Design review of a minibinder against a Bacillota DUF1259 domain-containing protein

This site on a DUF1259 domain-containing protein from Bacillota confronts a binder with mixed chemistry: nonpolar side chains on strands and a helix lie beside charged groups and exposed loop backbone. Covering the first sheds water favorably, whereas covering the others can be costly. All structures here, and every gain, loss or tie, are computed rather than measured.

Target sequence, possibly one domain of the protein: MSKTTNIIGGEVITAAPVCVVQRLRNIDATILGRRTRSPLALPFALSFENNIDGRTLNLGETVILQEEINRFLTALRRRGIIVTAVHNHWLFENPRLMYMHWENVGDPVKFARNSIEAAREARLF

Starting binder, 85 residues: SDKDLFDEKQLRAIQEAALIVLESDYRTRVEDARRRNRSTGPDALSDAELKAELRRIERSFERKVRRARRIFKKLIAAARRRAAQ

The binder lays its first helix across the site, with further contacts from its N-terminal loop and second helix. Each design is made from the template, meaning the best design so far, and compared with it. Residues belong to the binder unless marked as the target's.

1. S46N changes a loop residue with no lasting target contact, and A68L a second-helix residue that grazes target V12. Their predicted effect is improved engagement relative to the starting binder. Neither new side chain holds a contact, but F72 now meets target C19, so the benefit may be indirect. Both replacements enter the template.

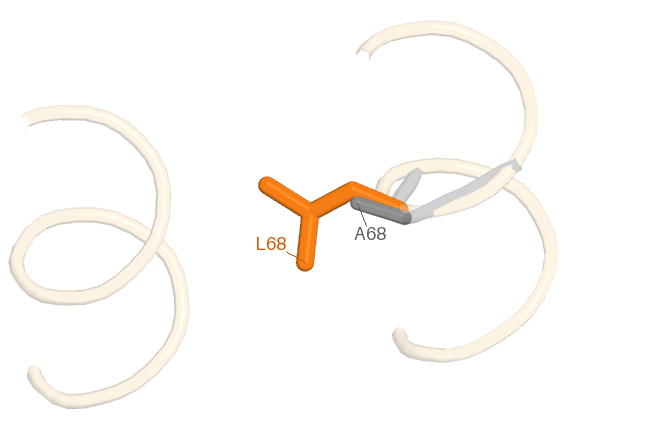
A68L with the old binder overlaid on the new pose, old side chain gray and new orange; target residues, blue in close-ups, are too distant to appear here. Only one of the repeated predictions is pictured each time, with dashes for its possible hydrogen bonds; the description keeps to bonds found in a majority of the models.

2. In the first helix, A13Q replaces a residue that brushes target P108 and V109, and S24Q one that hydrogen-bonds to target R23 and rests against target I116. Predicted association is disfavored relative to the template. Q13 meets target P108 and Q24 meets target I116 and R120, but position 24 no longer bonds to target R23, and F72 leaves target C19. These losses may outweigh the added contacts, though neither replacement can be blamed alone.

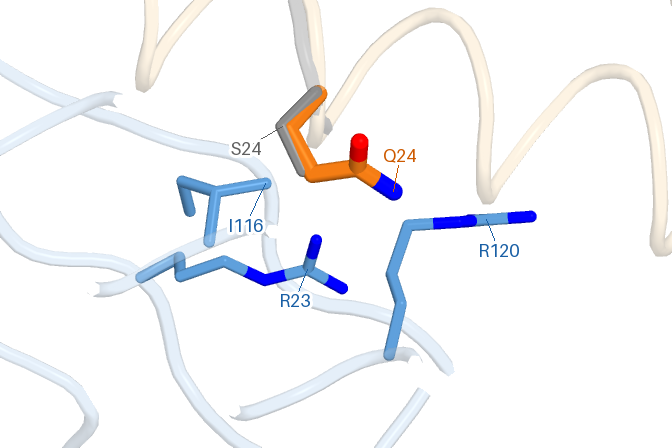
S24Q in overlay, with target R23, I116 and R120.

3. A13S alters the same lightly touching alanine, while E31R replaces a first-helix glutamate salt-bridged to target R120. With both made, modelled binding is essentially untouched. S13 stays marginal, and R31 puts a positive charge near target R120, suggesting that this salt bridge contributes little. Neither is kept.

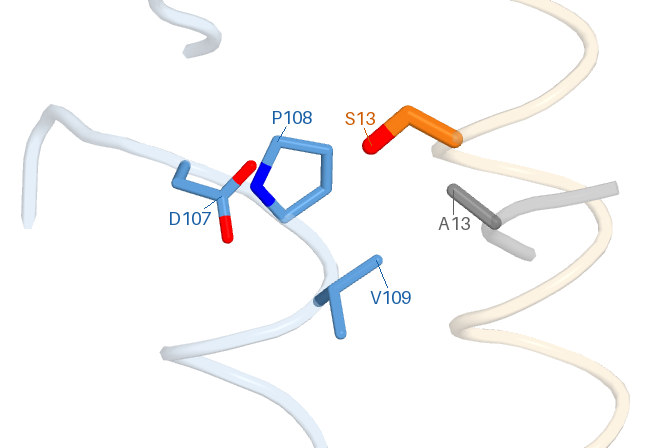
A13S with target D107, P108 and V109.

4. V21K replaces a first-helix valine nestled against target V21, R23 and L46, and I71M a second-helix residue without a persistent contact. The computed complex appears far less stable than the template's. No reliable pose emerges, so new contacts cannot be assigned. Forcing a charge into a largely nonpolar patch is the likely cause, although V21K is not tested alone.

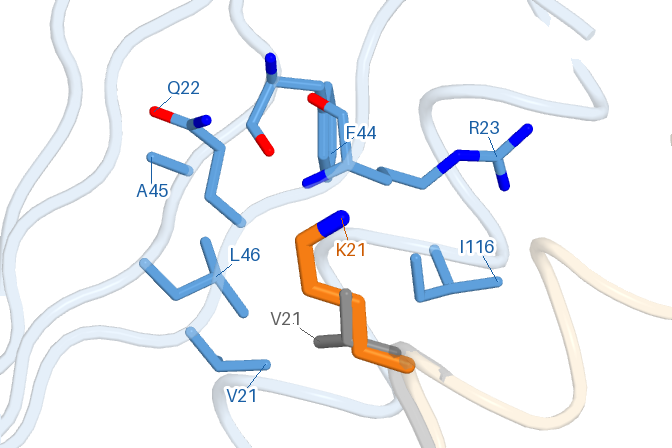
V21K laid onto the earlier pose, with target residues including V21, R23, L46 and I116.

5. D2E lengthens an acidic residue in the N-terminal loop that has no regular target partner. The modelled interface is plausibly as stable as before. E2 keeps the charge and also finds no partner, which probably explains the tie. The template stands.

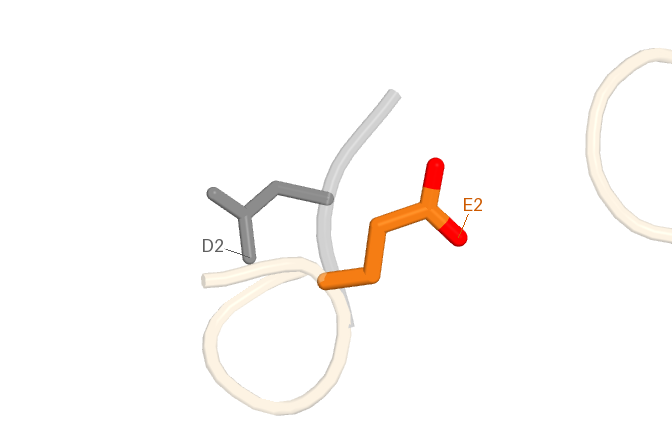
D2E in overlay, with no target residue near enough to draw.

6. K3R changes a loop residue that skims target N50, and A18V a first-helix alanine lying against target V21. The predicted effect is better engagement than the template achieves. R3 holds no contact, V18 still meets target V21, and F72 loses target C19. Valine may fill the nonpolar space more fully, but its share cannot be separated from that of R3. Both are carried forward.

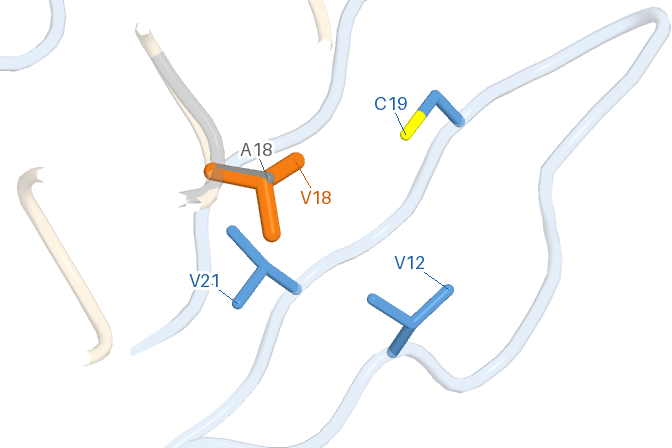
A18V in overlay, with target V12, C19 and V21.

7. R27L and R29Q replace first-helix arginines, the former lying against the like-charged target R120, the latter touching target I7 and hydrogen-bonding to its backbone. Computed association is on par with the template, which stays. L27 loses contact, Q29 bonds to the backbone of target I8, and D25 and K64 gain bonds to that of target G10. The target loop seems to accept alternative polar arrangements.

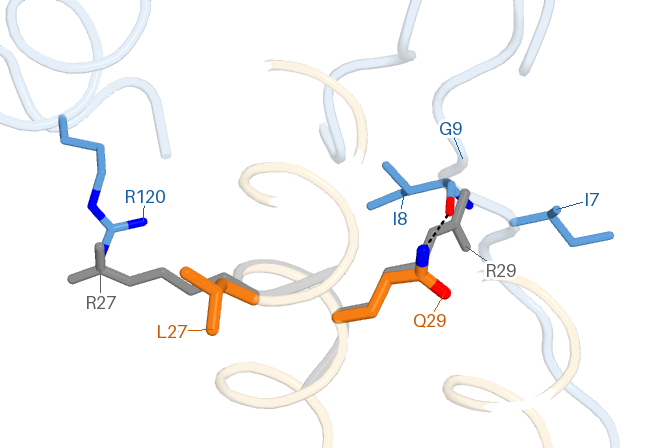
R27L and R29Q with target I7, I8, G9 and R120.

8. In the first helix, A17V enlarges an alanine seated on target F48 and P108, and L22H replaces a leucine resting on target G10. With these replacements, binding is expected to be severely compromised. V17 meets target F48, V109 and A112, while H22 only grazes target G10 and E11. The pose shifts, parting I14 from target F48 and P108, and F6 from target E49. Valine may wedge the helix away, though the histidine ring could also contribute.

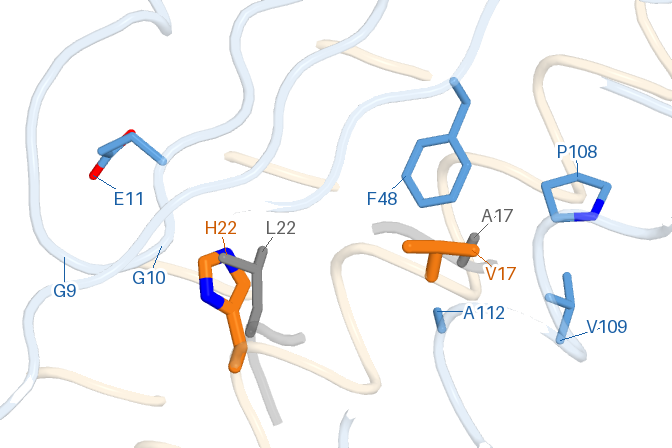
A17V and L22H with target residues including G10, E11, F48 and P108.

9. L22I swaps the leucine on target G10 for its isomer. The predicted interface is about as stable as before. I22 makes no lasting contact, which suggests that the leucine's contact is worth little. The template keeps L22.

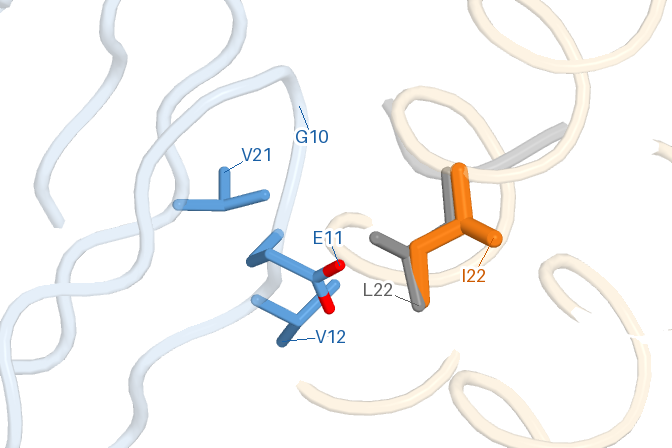
L22I with target G10, E11, V12 and V21.

10. S24D replaces the serine that hydrogen-bonds to target R23 and leans on target I116. The computed effect is improved engagement relative to the template. D24 stays against target I116, has a backbone hydrogen bond with target R23, and forms salt bridges to target R23 and R120. A short carboxylate seems well suited to joining these arginines, one on a strand and one on a helix. D24 enters the template.

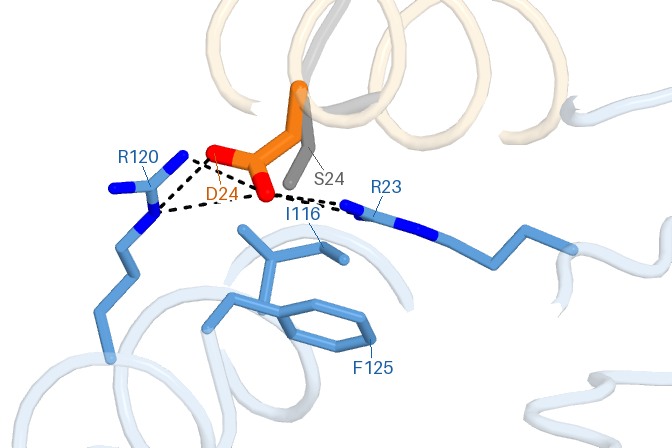
S24D with target R23, I116, R120 and F125.

11. R27V removes the arginine lying alongside target R120. Predicted association is level with the template. V27 scarcely reaches that residue, so relief from charge repulsion may be offset by lost packing, or both may be minor. R27 stays.

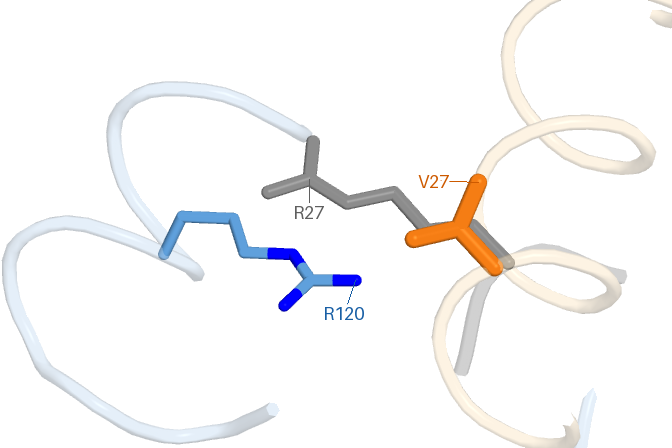
R27V with target R120.

12. L22W puts a large aromatic ring in place of the leucine on target G10. With this replacement, modelled binding is compromised. W22 lies against target V21 instead. Since the glycine contact appears dispensable, the likelier cost is fitting a bulky, rigid side chain beside the target's loop and strands.

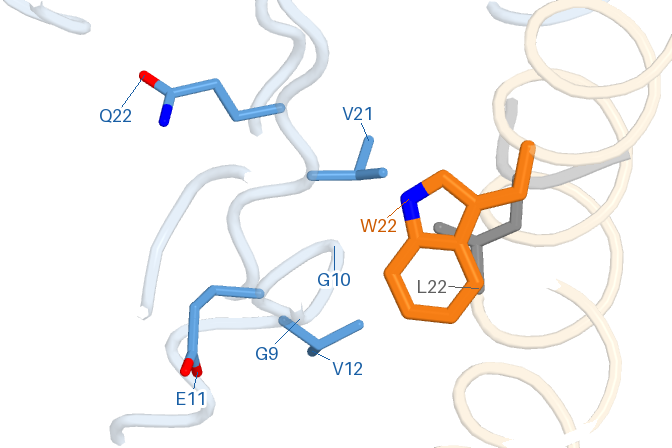
L22W with target residues including G10, E11, V12 and V21.

13. R36I replaces an arginine late in the first helix that brushes target K3 and T4. The computed complex appears as stable as the template's. I36 has no sustained contact, consistent with a peripheral position, and is not adopted.

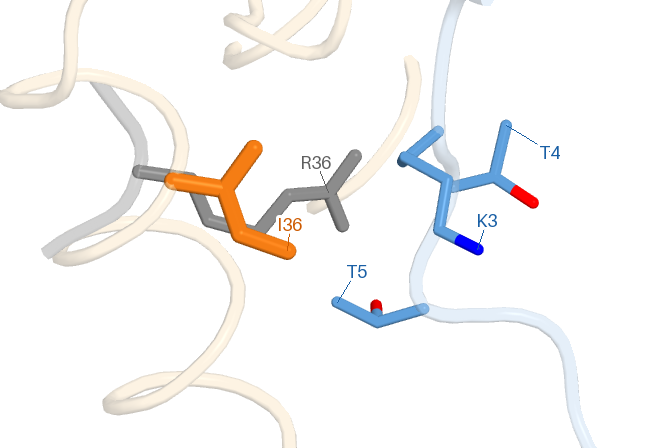
R36I with target K3, T4 and T5.

14. L22S exchanges the leucine on target G10 for a small polar residue. The modelled interface is plausibly just as stable. S22 touches that glycine and hydrogen-bonds to its backbone, E16 gains a salt bridge to target R113, and R29 and K64 gain bonds to the backbone of target N6 and G9, respectively. These polar contacts may only repay the cost of displacing water. The template is unchanged.

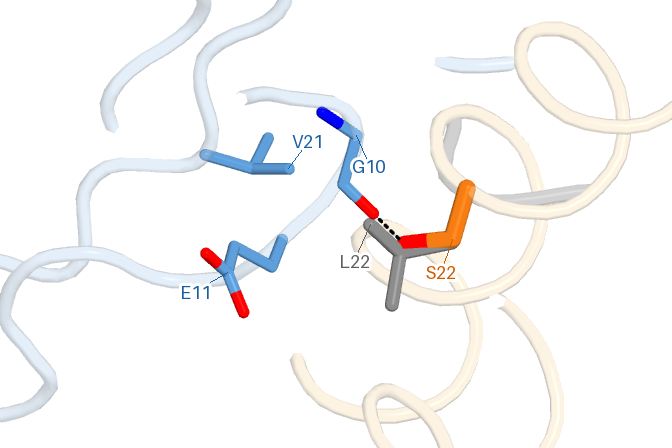
L22S with target G10, E11 and V21.

15. V21I enlarges the valine set among target V21, L46 and I116, while R36S shortens the arginine skimming target K3 and T4. With both made, binding is expected to be unaffected. I21 retains the same partners and S36 has none, so the patch seems to accept an extra carbon without rewarding it. Neither is kept.

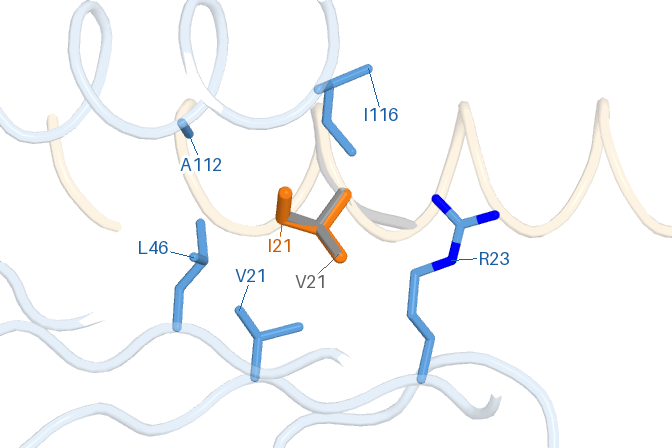
V21I with target V21, R23, L46, A112 and I116.

16. D24N neutralizes the aspartate bridging target R23 and R120, and I71L alters a second-helix residue that grazes target A15. Predicted association is less favorable than the template's. N24 touches target I116 and hydrogen-bonds to target R120, but the salt bridges are gone. L71 meets target I13, Q10 gains target G54, and I20 takes over from binder V21 against target I116. Lost charge is the likeliest explanation given design 10, although I71L may contribute.

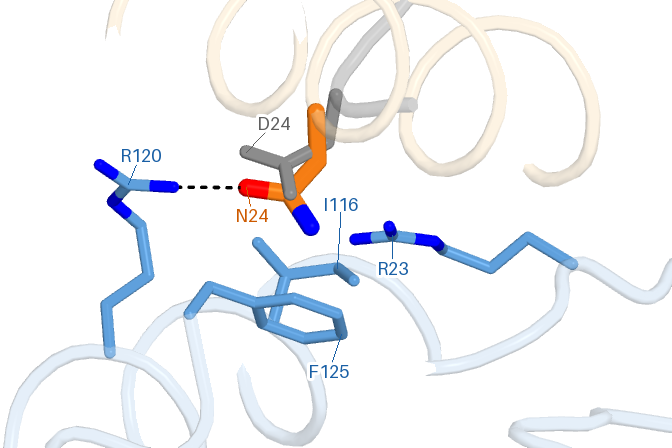
D24N with target R23, I116, R120 and F125.

17. R56H replaces a second-helix arginine in glancing contact with target T4, T5 and N6. With it made, computed binding is essentially unchanged. H56 holds no contact, while binder E49 now meets target K3. This edge probably contributes little, and R56 stays.

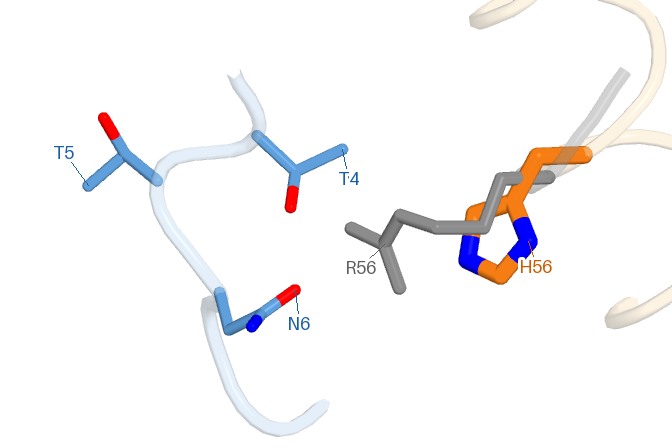
R56H with target T4, T5 and N6.

18. I20L reshapes a first-helix residue lying on target A112 and R113, and E53S shortens a second-helix residue that just reaches target T4 and T5. The modelled complex appears as stable as the template's. L20 retains only target R113, S53 has no partner, and binder V21 loses target I116. The contacts do not explain why these losses are tolerated. Neither replacement is kept.

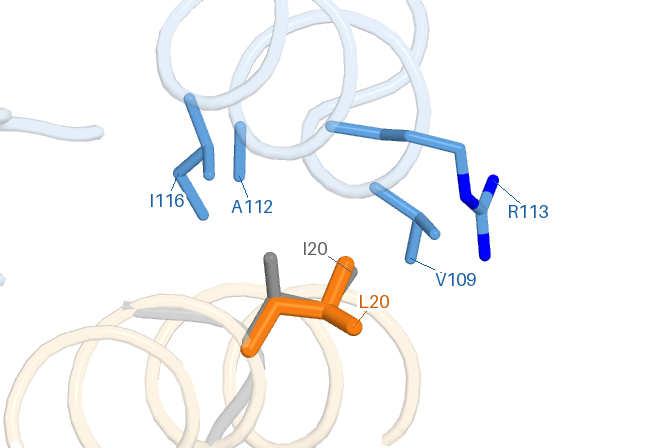
I20L with target V109, A112, R113 and I116.

The best overall is design 10, which carries K3R, A18V, S24D, S46N and A68L. It is predicted to engage the target far better than the starting binder, with a confidently modelled interface.

Final sequence: SDRDLFDEKQLRAIQEAVLIVLEDDYRTRVEDARRRNRSTGPDALNDAELKAELRRIERSFERKVRRLRRIFKKLIAAARRRAAQ

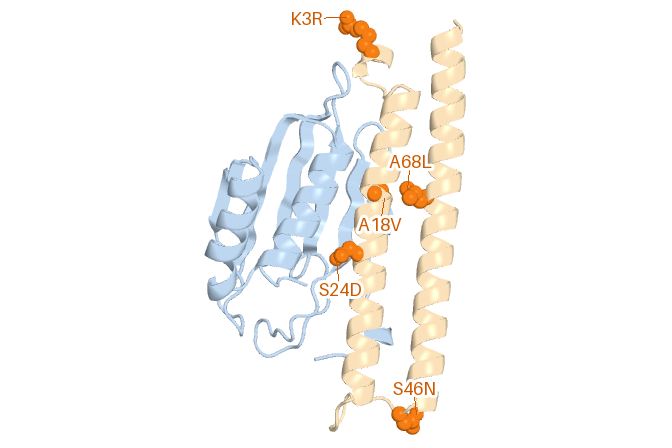
The whole final complex, with the target pale blue, the binder pale orange and side chains that differ from the start as orange spheres.

The predictions favor a helix with a compact nonpolar face followed by an acidic patch. I14 and A17 cover target F48 and P108, V18 and V21 meet target V21, and I20 lies on target A112 and R113. Position 21, which also reaches target L46 and I116, accepts valine or isoleucine, and position 20 accepts isoleucine or leucine. Valine at 18 and alanine at 17 are reasonable choices, though the evidence comes from paired replacements.

The clearest preference is aspartate at 24, between target R23 and R120, with D25 and T28 adding polar contacts nearby. Those two neighbors, like F6, Q10, I14, E16, K64, R67 and L75, touch the target in the model but are never varied. Position 22 takes leucine, isoleucine or serine, while the replacements tried at 27, 29, 31, 36, 53 and 56 make little predicted difference. The predictions argue against tryptophan at 22 and, less certainly because each comes with another replacement, against lysine at 21, valine at 17, histidine at 22 and a neutral amide at 24.